# Replacements in an antibody Fv against a B box-type domain-containing protein

The target is a B box-type domain-containing protein from Pentapetalae.

Target sequence: MEGGGGCGVKPAWLERLTAEESFFAVCGAHQRRRKKNEKNIFCLLCCQSFCPHCLPSHQSHPLLQVRRYVYQDVIRLDDLEKLIDCSYIQPYTINSAKVIFLNQRTQSRSSCKGSANYCFTCDRILQAPHSFCSLSCKVSLCSCTSILIF

Starting Fv, numbered sequentially along each chain: VH: EVQLLESGGGVVQPGGSLRLSCAASGFTISRFRMNWVRQAPGRGLEWVSAISSYDGSTYYADSVKGRFTISRDNSKNTLYLQMNSLRAEDTAVYYCAKYMILWISPYELGYGDYWGQGTLVTVSS VL: DIVMTQSPLSLPVTPGEPASISCRSSQSPVDTITLTFLDWYLQKPGQSPQLLIYLLFARFSGVPDRFSGSGSGTDFTLKISRVEAEDVGVYYCMQDDDYTYTFGQGTRLEIK

Predicted complex (target, then binder):
């Protein structure tokens, strides 16, 4: 349970955060509540998502709020940069705050070939000098491998 | 290796101004959240200010809002703290600190918790 | 405004014996979504602060396993299972709350 925050060793919560499929799903324990019953908070200690009504179960735990923009989950860059290196992930401005997308987005319209700048993981077109379209793309590439290099 | 080197401290009268500098080497400051933390003589640590990576959003402790301005010059890899309208209670050693990063890719420097040695600011009449 | 209150403020300890430092936050996070992270720092005499524990419980790289952190609600604890001479210094808790930081007032650990 001890943290092992060395270079090249990812915290377990980071992999769980990017793999979490239930953000904004209705919380089973609070589904009869009509407001704030969607799972939009991630606990770094428990490695689980939960709704705001579950906050008392996670008092003093380190938490991250996940926000939804146009059917996609985002995290404020200022929140995440306290924890991990977000370099080369393309940010976006939403409601006057910088955010990054949690996961890649399926984009059917490829604008082009040639010398455009692409996400290293999913090939989405990005603005230079960024290399990743989302947190999960950076996390997945860095776990794949130094093997790709040796 | 990562190094942070503060400078610009000195003795100043109340109401005066100073600009602190923190020269960084071994990592690119614009990629990390950077902080100023101070410690009055014989007292504990007090957070003063931060500047976010990327867009440069700035944050201040209530005790310094409106008087201090954090900034950086990416071409010089240097963090600054402009201190105006100084008061006796601003007397402290000022540390430049890179906030701890739990994980970076293996191709990059900047992992860890780094603090400079501090620079002394004395506000006295 | 969050206030972090540490106790004790002075902690003389015989080498080889355990030590425990408490930190209490004035703010309860129960009904708000806050980005609250609790860290512990050690400042050895004449040195800059160094990180010991982050995210409530996780040891920073190179920190011996005799250090452990825990907490519940607004109460947090740093424990040292067997104090060594090199552990002398001032210990600070720090709460990271919504882009600002608040340190406790410090606990001076000394060998008696």
């Amino acid at each position: 349970m001890e943290g092992g925050g060395g270079c090249g060793v990812k915290p377990a919560w980071l992999e769980r955060l990017t793999a979490e499929e239930s953000f904004f799903a209705v919380c089973g324990a609070h589904q009869r509540r009509r407001k704030k019953n969607e799972k939009n908070i991630f606990c770094l200690l428990c490695c689980q998502s939960f709704c705001p009504h579950c906050l008392p179960s996670h008092q003093s735990h380190p938490l991250l709020q996940v926000r939804r923009y146009v059917y996609q989950d985002v995290i404020r860059l200022d929140d995440l940069e306290k924890l991990i290196d977000c370099s080369y992930i393309q940010p976006y401005t939403i409601n006057s705050a910088k955010v990054i997308f949690l996961n890649q987005r399926t984009q059917s319209r490829s604008s082009c070939k040639g010398s455009a700048n692409y996400c290293f993981t999913c090939d989405r077109i990005l603005q230079a000098p960024h290399s990743f379209c989302s947190l999960s793309c950076k996390v997945s590439l860095c776990s794949c491998t130094s093997i790709l290099i040796f | 290796e990562v190094q942070l080197l503060e400078s610009g401290g000195g003795v100043v009268q109340p109401g005066g101004s100073l600009r602190l500098s923190c020269a960084a080497s071994g990592f690119t400051i614009s990629r990390f959240r950077m902080n100023w933390v101070r410690q009055a003589p014989g007292r504990g640590l007090e957070w003063v200010s931060a500047i976010s990576s990327y867009d440069g959003s700035t944050y201040y402790a209530d005790s310094v809002k409106g008087r201090f301005t954090i900034s950086r010059d990416n071409s010089k890899n240097t963090l600054y703290l402009q201190m105006n309208s100084l008061r006796a209670e601003d007397t402290a050693v000022y540390y430049c600190a890179k906030y701890m990063i739990l994980w970076i890719s293996p191709y990059e420097l900047g992992y860890g918790d780094y603090w400079g040695q501090g620079t002394l600011v004395t506000v006295s009449s | 405004d969050i206030v972090m209150t540490q106790s004790p403020l002075s902690l003389p300890v015989t080498p080889g014996e355990p030590a425990s430092i408490s930190c209490r936050s004035s703010q309860s996070p129960v009904d708000t979504i806050t980005l609250t992270f609790l860290d512990w720092y050690l400042q050895k005499p004449g040195q800059s602060p160094q990180l010991l524990i982050y995210l409530l419980f996780a040891r920073f790289s190179g920190v011996p396993d005799r250090f452990s952190g825990s907490g519940s609600g607004t109460d947090f604890t740093l424990k040292i299972s067997r104090v060594e001479a090199e552990d002398v210094g001032v210990y600070y808790c720090m709460q990271d709350d919504d882009y600002t930081y608040t340190f406790g007032q410090g606990t001076r650990l000394e060998i008696k």

All structures and binding effects here are computed predictions, and experiments might show otherwise.

## Heavy E108R

Heavy Glu108, in CDR-H3, grazes target Asp85 and Tyr88. Predicted binding by the E108R variant trails that of the starting design, which remains the parent. Arginine might seem a better neighbor for an aspartate, but the variant has no reliable pose to explain the loss.

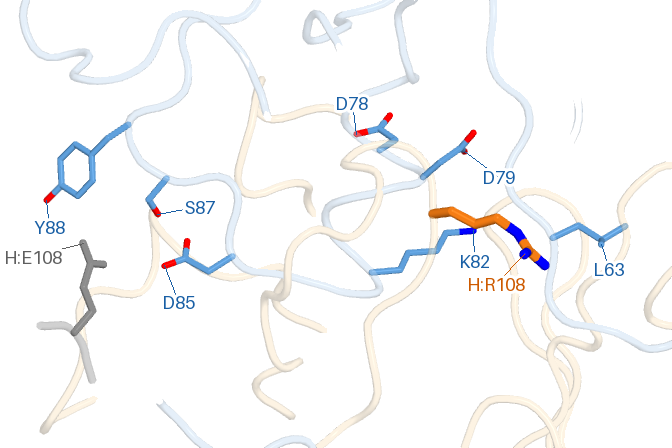
Heavy E108R overlaid on the parent's pose near target Asp85 and Tyr88, with the old side chain gray, the new one orange and target residues blue. Only one of the repeated predictions is pictured each time, with dashes for its possible hydrogen bonds; a bond that most other predictions lack is treated as absent in the text.

## Heavy Y111I

Heavy Tyr111, also in CDR-H3, makes marginal contact with target Gly6. When Y111I is introduced, the modelled complex is weaker, so the parent stays. The pose is uncertain, and so faint a contact does not explain the result.

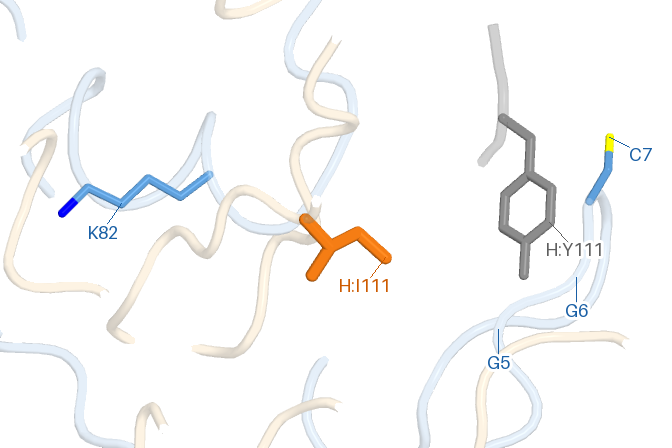
Heavy Y111I overlaid on the parent's pose near target Gly5, Gly6 and Cys7.

## Heavy S52K

Heavy Ser52, in CDR-H2, just reaches target Asp78 and Glu81. With S52K, the Fv is predicted to grip the target better, and it becomes the parent. Lys52 forms a salt bridge with target Asp78, and the pose shifts, letting heavy Tyr54 hydrogen-bond to the same aspartate. A long, positive side chain probably suits this acidic helix.

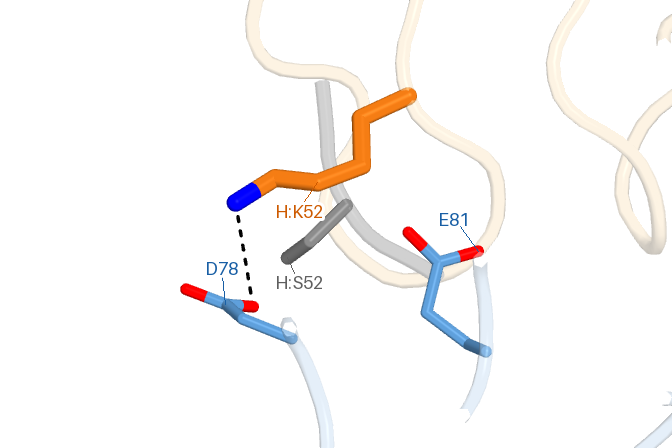
Heavy S52K beside target Asp78 and Glu81.

## Heavy L109R

Heavy Leu109, in CDR-H3, has no consistent target contact. L109R is predicted to be highly detrimental to binding and is dropped. No dependable pose emerges. Leucine may support the loop's shape, but the contacts cannot establish this.

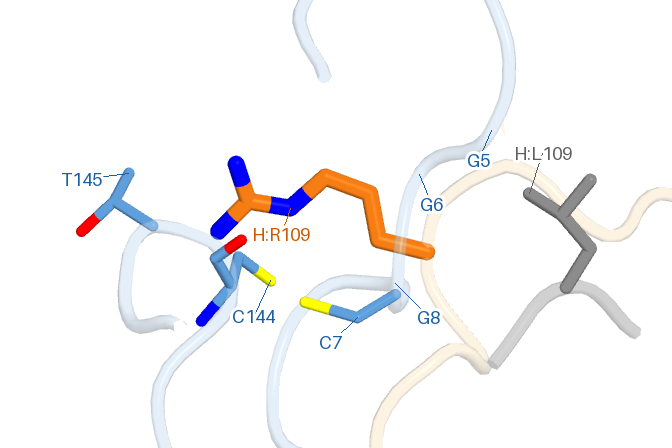
Heavy L109R overlaid on the parent's pose near target Cys7, Cys144 and Thr145.

## Heavy L102F

Heavy Leu102, in CDR-H3, rests against target Trp13 and shares a backbone hydrogen bond with target Leu83. For the L102F variant, we expect binding on par with the parent's, so leucine stays. Phenylalanine keeps both interactions and adds packing against Leu83, suggesting that this patch accepts either large hydrophobic side chain.

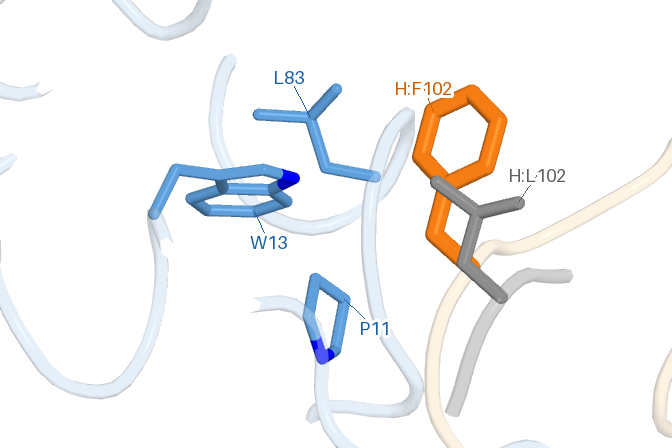
Heavy L102F beside target Pro11, Trp13 and Leu83.

## Heavy I101V

Heavy Ile101, in CDR-H3, lies against target Leu83, Ile84 and Asp85. The computed effect of I101V is favorable, and it is carried forward. Valine retains the contacts with Ile84 and Asp85. One carbon smaller but still branched, it may fit more comfortably, although no new contact explains the gain.

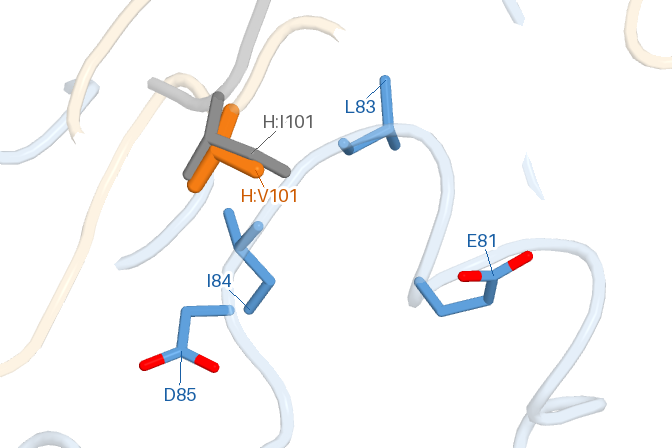
Heavy I101V beside target Leu83, Ile84 and Asp85.

## Heavy L102G + heavy Y111Q + light P29L

In this parent, heavy Leu102 contacts target Leu83, heavy Tyr111 contacts target Cys7, and light Pro29, in CDR-L1, has no stable target partner. The variant's predicted binding falls far behind that of the parent, which is retained.

Gly102 only brushes Leu83, neither Gln111 nor Leu29 engages the target, and heavy Tyr54 loses contacts as the pose shifts. Lost leucine packing is a plausible cause, but the three effects cannot be separated.

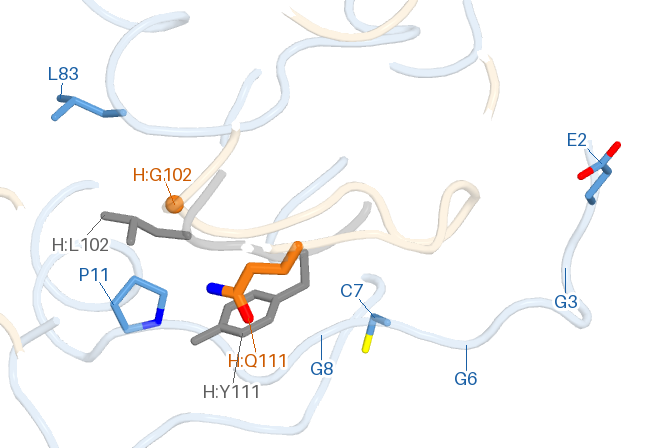
Heavy L102G + heavy Y111Q with target Cys7, Pro11 and Leu83.

## Heavy I104G + light T32D + light L35V

Heavy Ile104, in CDR-H3, presses against target Asp85. In CDR-L1, light Thr32 grazes target Leu55, while light Leu35 meets target Leu63, Leu64 and Asp79. When all three are replaced, the modelled complex is much weaker, and the variant is discarded.

The pose shifts, and Gly104 trades its packing for a backbone hydrogen bond to target Lys138. Asp32 makes no lasting contact, and Val35 no longer reaches Asp79. Shrinking two hydrophobic side chains may loosen the fit.

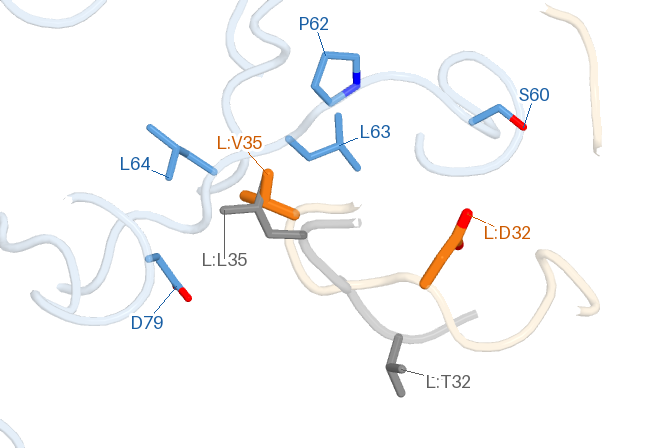
Light T32D + light L35V with target Leu63, Leu64 and Asp79.

## Heavy Y107S + heavy Y111E + light T36N

Heavy Tyr107, in CDR-H3, contacts target Ile147 and Leu148, and heavy Tyr111 contacts target Cys7. Light Thr36, in CDR-L1, has no regular target contact. With these replacements, the Fv is predicted to hold the target more tightly, and all three enter the parent.

Ser107 meets Cys7 and forms a backbone hydrogen bond with target Gly6, while heavy Ile104 gains one with target Gly8. Neither Glu111 nor Asn36 engages the target. Backbone pairing with this glycine-rich loop probably helps, though no single replacement can be credited.

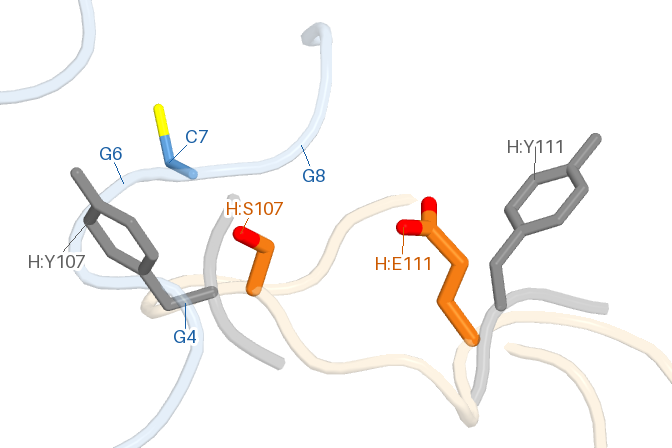
Heavy Y107S + heavy Y111E near target Gly6, Cys7 and Gly8, with the earlier Fv overlaid on the new pose.

## Heavy L102G + light F37V

Heavy Leu102 now nestles among target Trp13, Leu83 and Phe150, while light Phe37, in CDR-L1, covers target Lys82 and Leu83. The pair of replacements is predicted to be very damaging to binding and is not kept. Gly102 retains only its backbone bond with Leu83, and Val37 loses steady contact. Removing hydrophobic cover from Leu83 in both chains is the likely cost.

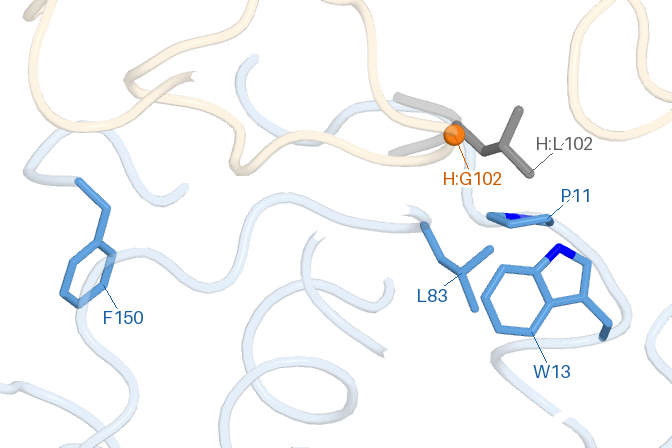
Heavy L102G with target Trp13, Leu83 and Phe150.

## Heavy V101S + light L56Q + light F57M

Heavy Val101 touches target Leu83 and Ile84. In CDR-L2, light Leu56 touches target Ser60 and light Phe57 touches target Phe150. For this variant, we expect much weaker binding, so the parent stands.

Ser101 and Gln56 hydrogen-bond to the target backbone at Asp85 and Ser60, respectively, and Met57 meets target Leu45. However, heavy Trp103 and Ile104 lose their bonds to target Gly8. The new polar contacts apparently cannot repay the lost bonds and packing, though the responsible replacement is unknown.

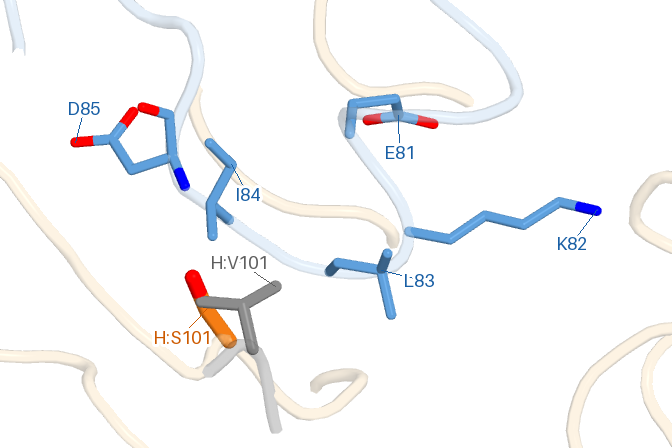
Heavy V101S beside target Leu83, Ile84 and Asp85.

## Heavy P106W + light V30S + light Y99R

Heavy Pro106, in CDR-H3, rests on target Tyr88, and light Val30, in CDR-L1, has no persistent target contact. Light Tyr99, in CDR-L3, lies across target Asp78, Glu81 and Lys82, hydrogen-bonding to Glu81. The combination's computed effect is unfavorable, and it is dropped.

Trp106 gains contacts, including target Phe132, Leu141 and Cys142, but Ser30 stays unengaged and Arg99 only skims Lys82. Losing the tyrosine ring or proline's rigidity may outweigh the added packing.

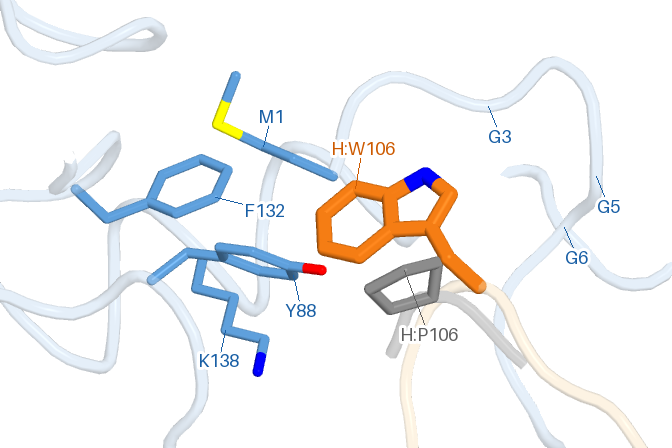
Heavy P106W with target Gly6, Tyr88 and Phe132.

## Heavy P106V

Here heavy Pro106, which contacts target Tyr88, is replaced alone. Predicted binding by the P106V variant lags far behind the parent's, so proline stays. Valine only grazes target Gly6, Cys7 and Gly8, and the flanking heavy Ser105 and Ser107 lose their packing against Cys7. Proline's constrained backbone probably positions these neighbors, consistent with Ser107 also losing that contact in the tryptophan variant.

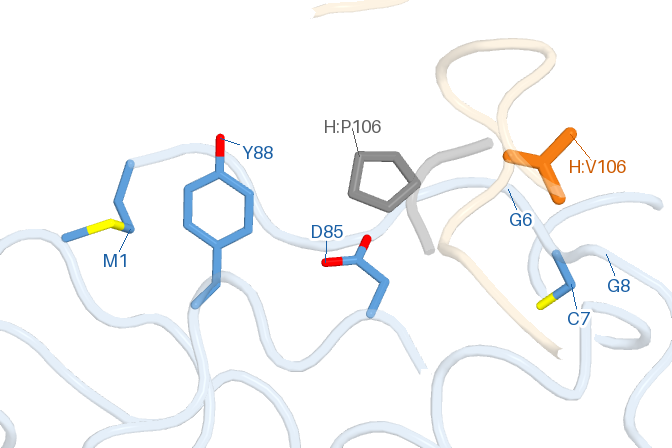
Heavy P106V with target Gly6, Cys7, Gly8 and Tyr88.

## Light D98N + light Y99F

In CDR-L3, light Asp98 brushes target Lys82, while light Tyr99 spans target Asp78, Glu81 and Lys82. When both replacements are introduced, the modelled complex is tighter, and this variant becomes the parent.

Phe99 keeps the ring's packing without the hydrogen bond to Glu81, and Asn98 lightly touches Asp78 and Lys82. Removing a negative charge near the acidic helix may help, as may avoiding burial of a hydroxyl, but neither effect is isolated.

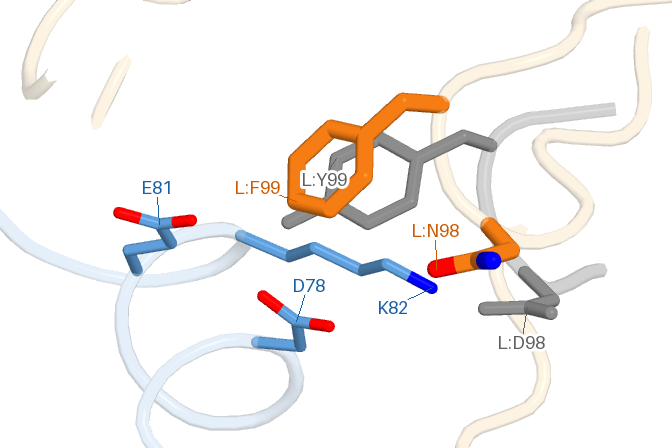
Light D98N + light Y99F beside target Asp78, Glu81 and Lys82.

## Heavy M100P + heavy I104G + light F99D

Heavy Met100, in CDR-H3, has no stable target contact. Heavy Ile104 touches target Asp85 and pairs with the backbone of target Gly8, while light Phe99 covers the acidic helix. With these replacements, the Fv's predicted grip is far poorer, and the parent is unchanged.

Pro100 remains unengaged, and Gly104 bonds instead to target Cys7 and Lys138. Asp99 forms a salt bridge with target Lys82 but sits near target Asp78. Charge repulsion, lost packing and altered loop shape could all contribute.

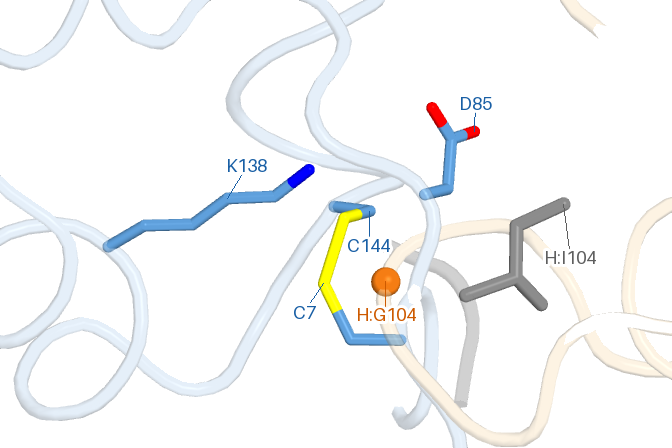
Heavy I104G with target Cys7, Asp85, Lys138 and Cys144.

## Heavy I104G

Heavy Ile104, with its contacts to target Gly8 and Asp85, is now replaced alone. I104G is predicted to be strongly detrimental to binding, so isoleucine stays. Glycine loses both contacts and bonds to target Lys138. Lost packing and added flexibility are the likely reasons, and they could account for much of the loss in both earlier variants containing I104G.

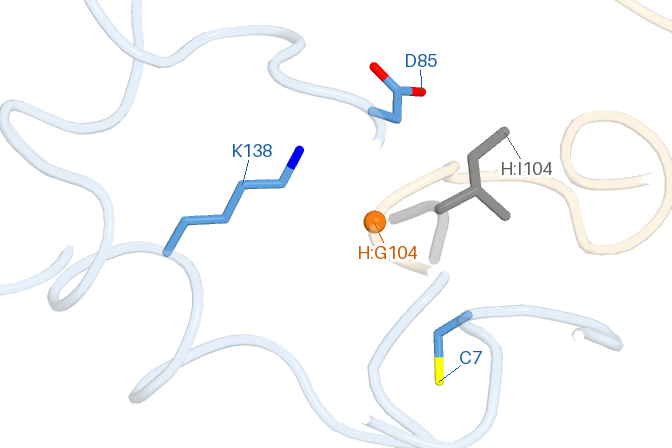
Heavy I104G with target Cys7, Asp85 and Lys138.

## Heavy S52K + I101V + Y107S + Y111E with light T36N + D98N + Y99F

The best design carries these seven replacements and is predicted to bind far better than the starting Fv, with a confidently modelled interface.

Final sequence: VH: EVQLLESGGGVVQPGGSLRLSCAASGFTISRFRMNWVRQAPGRGLEWVSAIKSYDGSTYYADSVKGRFTISRDNSKNTLYLQMNSLRAEDTAVYYCAKYMVLWISPSELGEGDYWGQGTLVTVSS VL: DIVMTQSPLSLPVTPGEPASISCRSSQSPVDTITLNFLDWYLQKPGQSPQLLIYLLFARFSGVPDRFSGSGSGTDFTLKISRVEAEDVGVYYCMQDDNFTYTFGQGTRLEIK

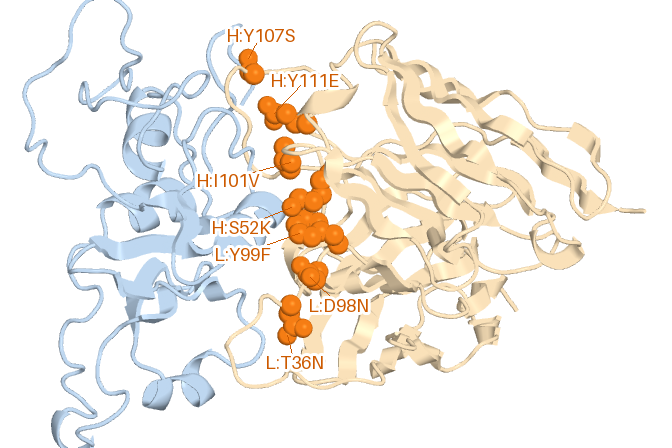
The final complex, with the target pale blue, the Fv pale orange and side chains that differ from the start as orange spheres.

The predictions favor a CDR-H3 that combines hydrophobic packing with backbone hydrogen bonds along target residues 6–8 and 83–85. In the heavy chain, this means compact valine at 101, leucine or phenylalanine at 102, isoleucine at 104 and proline at 106, flanked by serines. Heavy Trp103, never varied, packs extensively among target residues including Pro11, Leu14, Ile84 and Val139.

At the target's acidic helix, they favor lysine at heavy 52 and an aromatic ring at light 99 beside a neutral residue at light 98. Hydrophobic light Ile33, Leu35, Phe37 and Phe57 cover the surface around target residues 62–64 and Leu83.

The predictions disfavor glycine at heavy 104, valine at heavy 106, arginine at heavy 108 or 109, and isoleucine at heavy 111. Glycine at heavy 102, serine at heavy 101 and either charge at light 99 also appear best avoided, although that evidence comes only from combined replacements.